Redesigning a nanobody against a DUF3297 family protein

The target was a DUF3297 family protein from Comamonadaceae.

Target sequence: MSESNATRPALPDHLSIDPRSPHHVAAVFEHDIGIRFNGKERSDVEEYCVSEGWIKVPAGKTVDRKGRPLLLKLKGQVEAFYR

Starting nanobody, numbered sequentially along the chain: QVQLVESGGGLVQAGDSLRLSCAASGRTSDIRGMAWFRQAPGKEREFVAAIYWYYDYTYYADSVRGRFTISKDNAKNTVNLRMNSLKSEDTAIYYCAANELGINSLPPKPSRYSYWGQGTQVTVSS

Here is the predicted structure of the unmutated complex.
């Protein structure tokens, strides 16, 4: 019904864009999300976990047999926020 | 580096269905999200629907939810918008857009999309 932003859900500790992931939380993707990794914003994050300190990013443009992007896990300081 | 070409627009009557297509070419491997926006005369460009390129995750404006369906064909690098139960207020130029953003690739803001098609006219008479 309404597109108002009266209430935004809290960003989860662990979030994935993959709808088949147990960490996919559809409500947060209606909003403009930012991710910092080691103090720098990144625009290519497909999954993150703040408490464990990692992000997953595409390893180039290649997908596997099931059409999922091949991902690299990078360890470091993670901050997720709404813009 | 990425070209988007829309097709499938036309003149239809209220209640009809129409299918729009958006063909992507060029460096399409960088695309993460694709969306449809529309603009009626004298109005701002408004969000219609979006899909994450590699998965079937979709997101719709409230005004079209339940009537429109966005889908993709990875083999053809094509995103489609099936529009059912069209109303006169759906009359607009429909634009395909794409971006390279990851987790935030679906926001309803035009400024988040780097590539745009030329648009295709949909006119719904009643």

All structures and binding effects described here were computed, and none was measured.

The first step changed the binder's I to L at position 103 and K to N at position 109, both in CDR3. The pair was predicted to be neutral, so the starting sequence remained the best design so far. I103 had sat among the target's hydrophobic L15, F29, I33, I35 and Y48, with a backbone hydrogen bond to V45. Leucine kept that bond and most of those neighbours, losing I33 but reaching toward I17. N109 gave up the lysine's salt bridge to target D32, with no evident net cost.

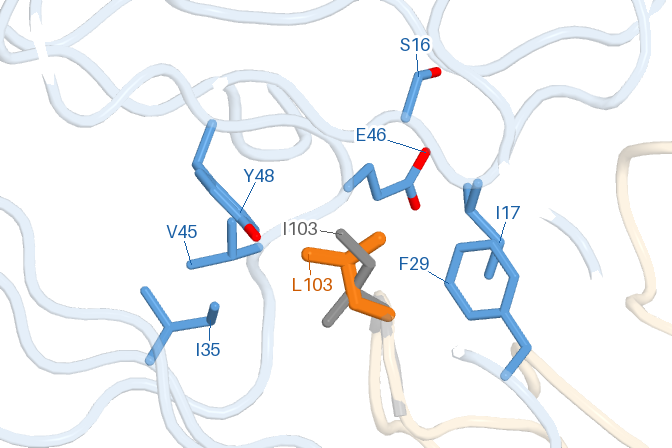
I to L at position 103 near target I17, F29, I35, V45 and Y48, with the old side chain gray, the new one orange and target residues blue. Throughout, dashed lines are the polar contacts of just the one model drawn; the text follows the consensus of the predictions, so the two can differ.

Next came R to P at position 32 in CDR1 and L to F at position 101 in CDR3. Predicted binding was essentially unchanged, and neither was kept. Proline lost the arginine's salt bridge to target E46 and its contact with P58, while F101 moved from target S43 to lie against P58 and P69. An aromatic ring suits a proline surface, so the new packing may have offset the lost charge pair.

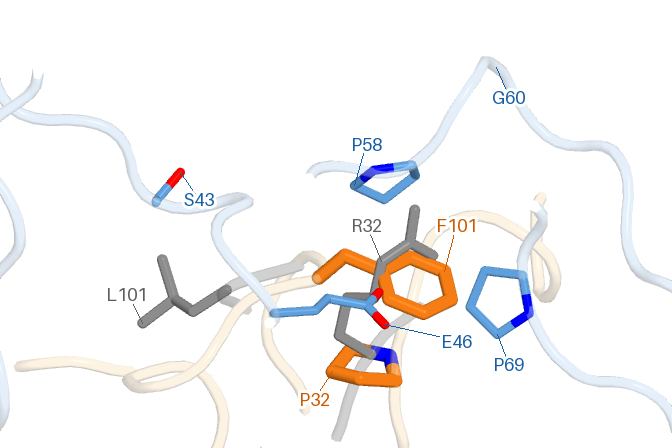
R to P at position 32 and L to F at position 101, with target S43, E46, P58 and P69.

The third step combined Y to F at position 54 in CDR2 with R to A at position 112 in CDR3. This too was predicted to be neutral and was set aside. F54 still touched target P69 but no longer V63. Alanine removed a salt bridge to target D32, along with an unfavorable approach to target R83, and those effects may have partly cancelled.

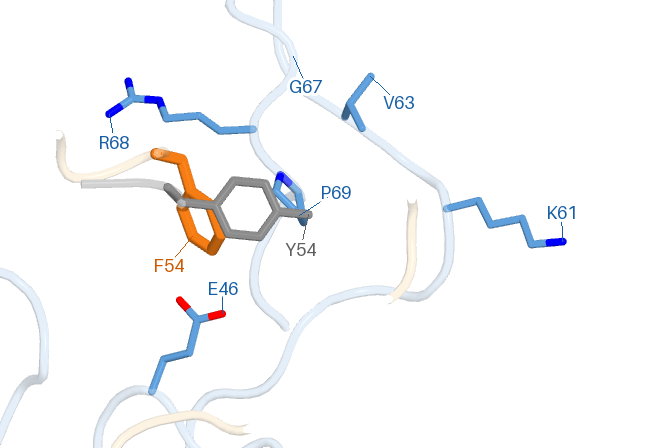
Y to F at position 54, with target V63, R68 and P69.

With Y to H at position 59 in CDR2 and G to H at position 102 in CDR3, the nanobody was predicted to bind about as well as before, and the starting design stayed. H59 rested against target E30 as the tyrosine had. G102 had made a backbone hydrogen bond to target S43; histidine instead contacted D44 and P58 and hydrogen bonded to E46, apparently an even exchange.

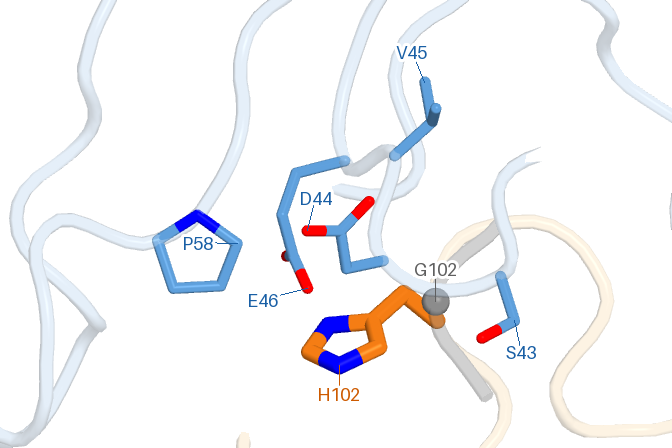
G to H at position 102, with target S43, D44, E46 and P58.

The fifth step made two CDR2 substitutions, Y to F at position 52 and Y to H at position 57. Their predicted effect was neutral, and they were not retained. Without its hydroxyl, F52 lost the hydrogen bond to target E46, but it kept I17 and gained F29. The smaller H57 stayed beside target H24 and A26 while losing P19, F29 and the bond to the A26 backbone. Neither tyrosine's hydrogen bond seemed indispensable.

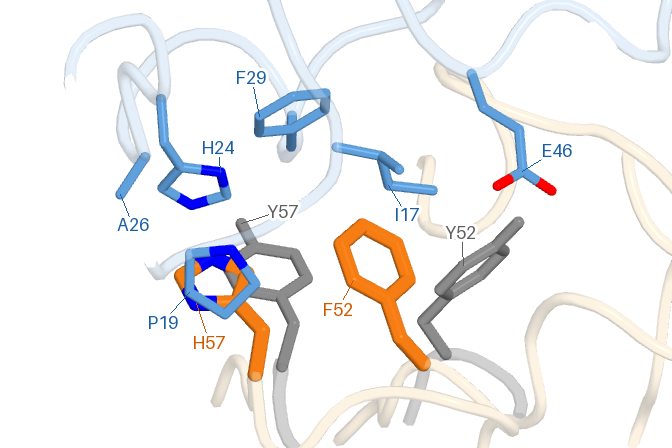
Y to F at position 52 and Y to H at position 57, with target I17, H24, A26, F29 and E46.

Y to R at position 52 was then paired with L to I at position 106 in CDR3. The result was predicted to bind much more tightly and became the best design so far. Where tyrosine had bonded to target E46, arginine hydrogen bonded to H24 and the backbone of I17, while lying against I17 and F29. A long side chain ending in hydrogen-bond donors suits such a mixed polar and greasy patch. Binder Y55 took over the bond to E46, and I106 only grazed target F29. Arginine looked the likelier contributor, though the substitutions were not separated.

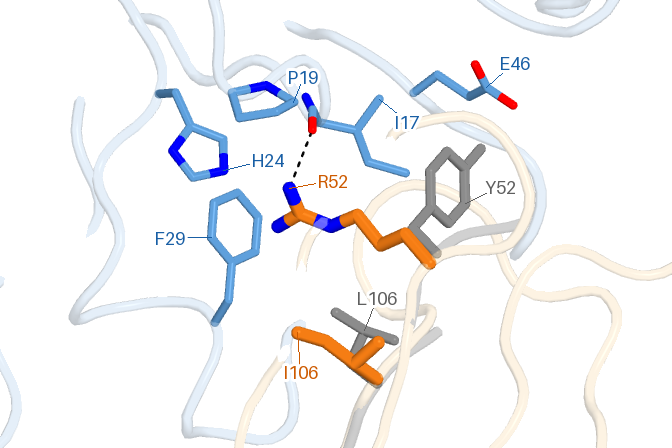
Y to R at position 52 and L to I at position 106, with target I17, H24, F29 and E46.

The seventh step introduced S to F at position 29 in CDR1 and revisited I to L at position 103. Together they were predicted to strengthen binding, and both were carried forward. The serine had no lasting contact in the preceding design, whereas the binder's new F29 covered target G60, K61, V63 and P69, a loop with nonpolar surface for a ring to bury. L103 kept the isoleucine's contacts and added packing with V45. Since leucine had been part of a neutral pair earlier, the phenylalanine plausibly mattered more.

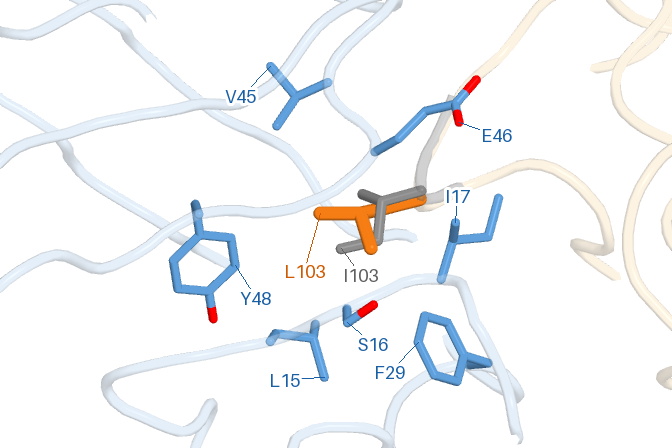
I to L at position 103, with target L15, I17, F29, V45 and Y48.

Y to W at position 55 in CDR2 and S to T at position 105 in CDR3 followed. They were predicted to be strongly deleterious and were dropped. Tryptophan kept the tyrosine's contacts with target I17, D18, P19 and R68 but lost its hydrogen bond to E46. Position 105 remained peripheral, brushing target F29 and H31 instead of I17. Binder R52 also lost its hydrogen bonds to I17 and H24, suggesting that the added bulk disturbed a neighbouring anchor.

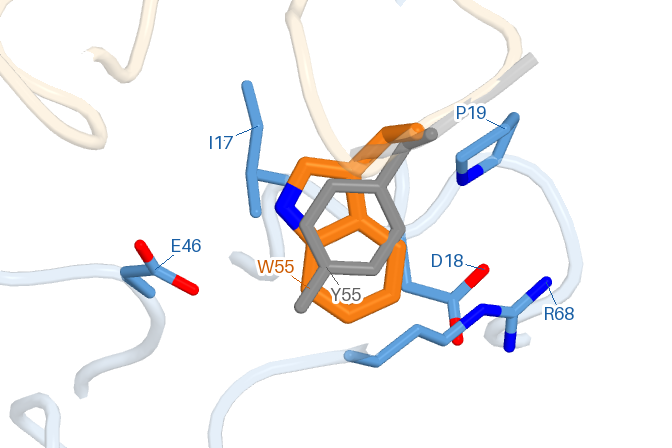
Y to W at position 55, with target I17, D18, P19, E46 and R68.

In the ninth step, I to P at position 106 and R to K at position 112 were predicted to weaken binding greatly, and the best design so far stood. I106 had by now settled against target F29, whereas proline lay against H31 and D32. K112 preserved the salt bridge to D32. Again binder R52 lost its hydrogen bonds, as well as its contact with target F29, perhaps because proline reshaped the adjacent CDR3 loop.

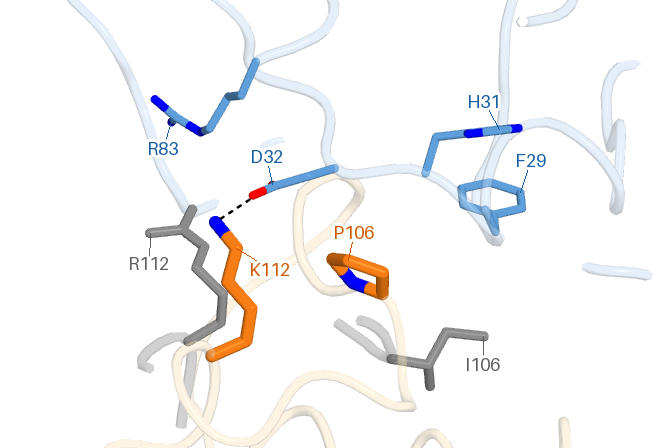
I to P at position 106 and R to K at position 112, with target F29, H31, D32 and R83.

The tenth step tried R to E at position 27 in CDR1 with G to M at position 102. This variant was predicted to bind far more weakly and was discarded. R27 had been near target K61, so reversing its charge might have seemed helpful, while G102 had supplied the backbone bond to S43. The variant could not be placed reliably on the target, leaving no contacts to explain the loss.

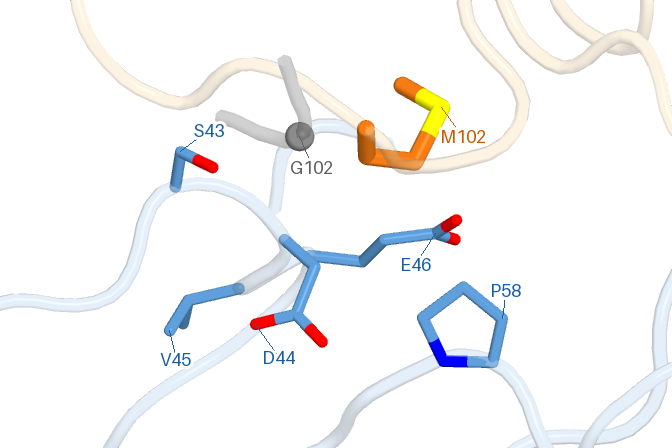
G to M at position 102, with target S43, D44, V45 and E46.

For L to W at position 103 with R to H at position 112, the prediction was strongly deleterious, and neither was adopted. Tryptophan reached all the leucine's neighbours plus target I33, but the binder shifted and its R52 lost the bond to H24. The hydrophobic site may have accepted the large ring only by displacing the nanobody. H112 meanwhile lost the salt bridge to target D32 and scarcely reached that residue.

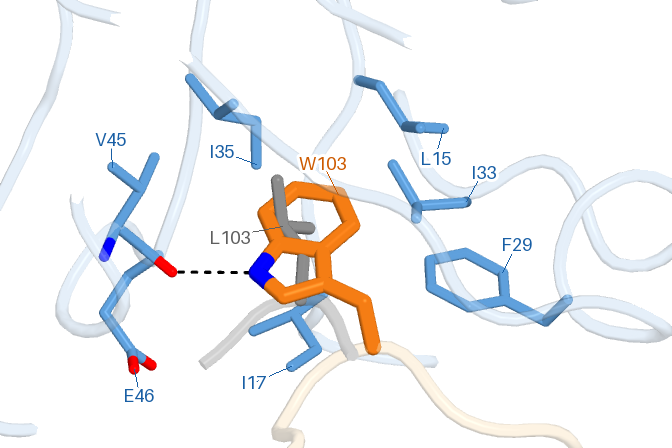
L to W at position 103, with target L15, I17, F29, I33, I35 and V45.

The twelfth step joined P to V at position 107 in CDR3 with R to K at position 112. These were predicted to be highly beneficial, giving a new best design so far. Proline had made no stable contact, and valine only skimmed target residues F29 to D32. K112 matched the arginine, pairing with D32 while remaining close to R83. Binder Y59 gained a hydrogen bond to target E30, but other packing was lost, so the contacts did not explain so large a gain. K112 had also appeared in the ninth step, which hinted that the difference between those outcomes arose at positions 106 and 107.

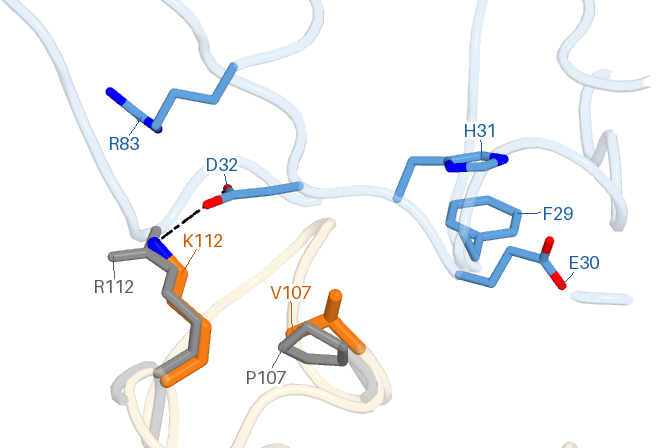
P to V at position 107 and R to K at position 112, with target F29, E30, H31, D32 and R83.

L to R at position 101 and G to L at position 102 came next. Predicted binding weakened sharply, and the pair was rejected. L101 had only brushed target S43; arginine formed a salt bridge with D32 but also approached the positive R83. L102 traded the glycine's backbone bond for packing against target I17, D44, V45 and E46. The binder shifted, its F29 left V63 and P69, and its D30 lost a salt bridge to K61. The new CDR3 contacts appeared to come at the expense of CDR1.

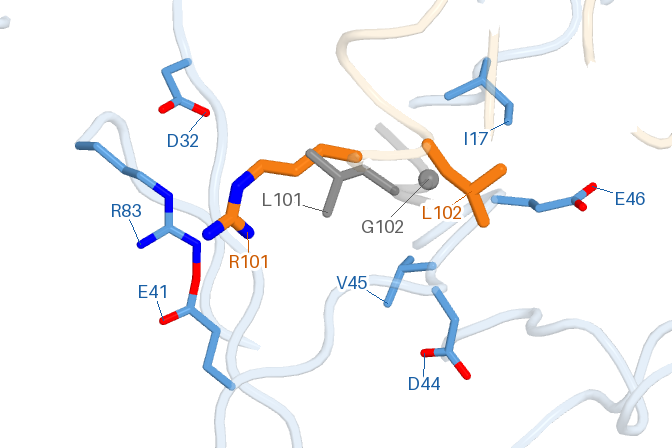
L to R at position 101 and G to L at position 102, with target I17, D32, D44, E46 and R83.

The fourteenth step changed G to Q at position 102 and P to L at position 108, also in CDR3. The combination was predicted to be severely deleterious and was not kept. Glycine had bonded to target S43 and proline had rested on E30, but no dependable binding geometry emerged for the variant. Both original residues influence backbone shape, so an altered loop was a possible cause.

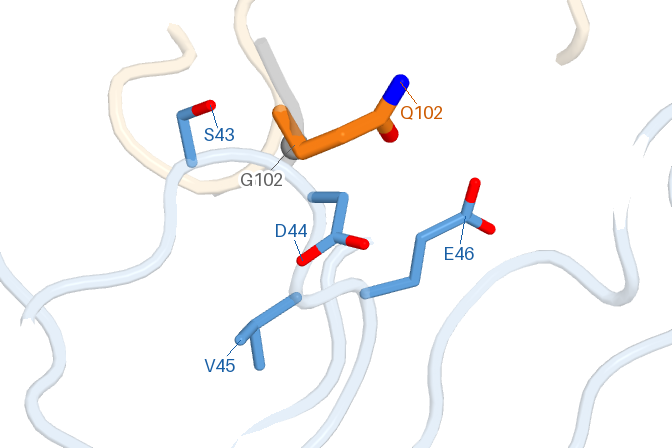
G to Q at position 102, with target S43, D44, V45 and E46.

Reverting R to Y at position 52, together with K to I at position 112, was predicted to weaken binding markedly, so the best design so far was unchanged. Tyrosine returned to target E46, giving up the hydrogen bonds to H24 and the I17 backbone. I112 lost the salt bridge to D32 and found no replacement. Because alanine at 112 had been tolerated in an earlier pair, the loss of R52 was the stronger suspect.

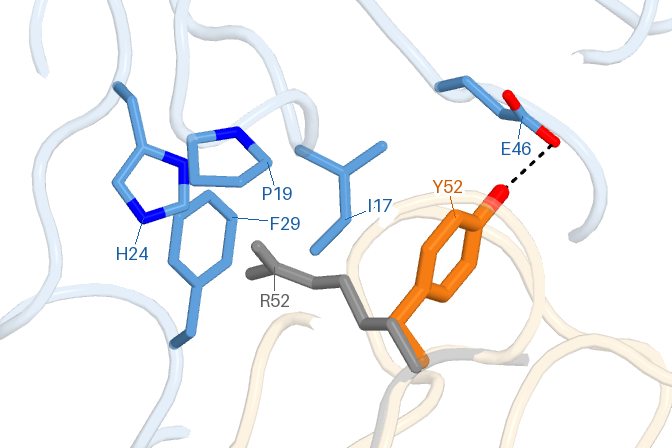
R to Y at position 52, with target I17, H24, F29 and E46.

The sixteenth step made L to P at position 103 and N to L at position 104 in CDR3. The variant was predicted to bind much more weakly and was set aside. L103 had filled the hydrophobic site and bonded to the backbone of target V45, while N104 had hydrogen bonded to D32 and the I33 backbone. Proline lacks a backbone NH and leucine lacks a polar tip, which offered a likely reason, although the modelled complex was too uncertain to confirm it.

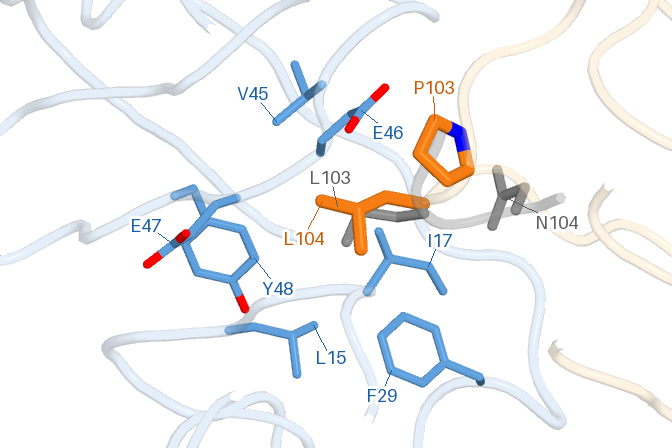
L to P at position 103 and N to L at position 104, with target L15, I17, V45 and Y48.

The best design overall was the one from the twelfth step, predicted to bind far more tightly than the start and with a confidently modelled interface. It carried S to F at position 29, Y to R at 52, I to L at 103, L to I at 106, P to V at 107 and R to K at 112.

Final sequence: QVQLVESGGGLVQAGDSLRLSCAASGRTFDIRGMAWFRQAPGKEREFVAAIRWYYDYTYYADSVRGRFTISKDNAKNTVNLRMNSLKSEDTAIYYCAANELGLNSIVPKPSKYSYWGQGTQVTVSS

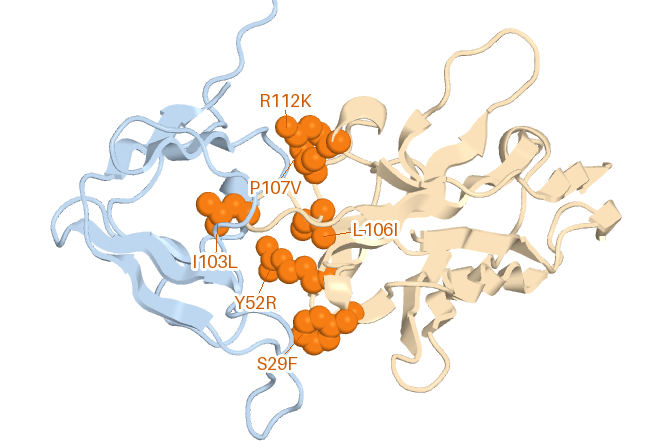
The final complex, with the target pale blue, the binder pale orange and side chains that differ from the start as orange spheres.

For this target, the predictions favored a medium-sized aliphatic residue at binder position 103, set among target L15, I17, I35 and Y48 with its backbone bonded to V45, and flanked by G102 and a polar N104. They favored arginine at 52 to reach target H24 and the I17 backbone, an aromatic ring at 29 against V63 and P69, and tyrosine at 55 beside P19. Isoleucine at 106, valine at 107 and lysine at 112, near the target's F29 to D32 stretch, completed the preferred combination.

As every substitution was tested with a partner, the cautions were inferences too. The predictions disfavored designs with tryptophan at 55 or 103, proline at 103 or 106, or methionine, leucine or glutamine at 102, although histidine there was tolerated. Above all, they argued against adding local contacts at the cost of shifting the binder or breaking the hydrogen bonds of its R52.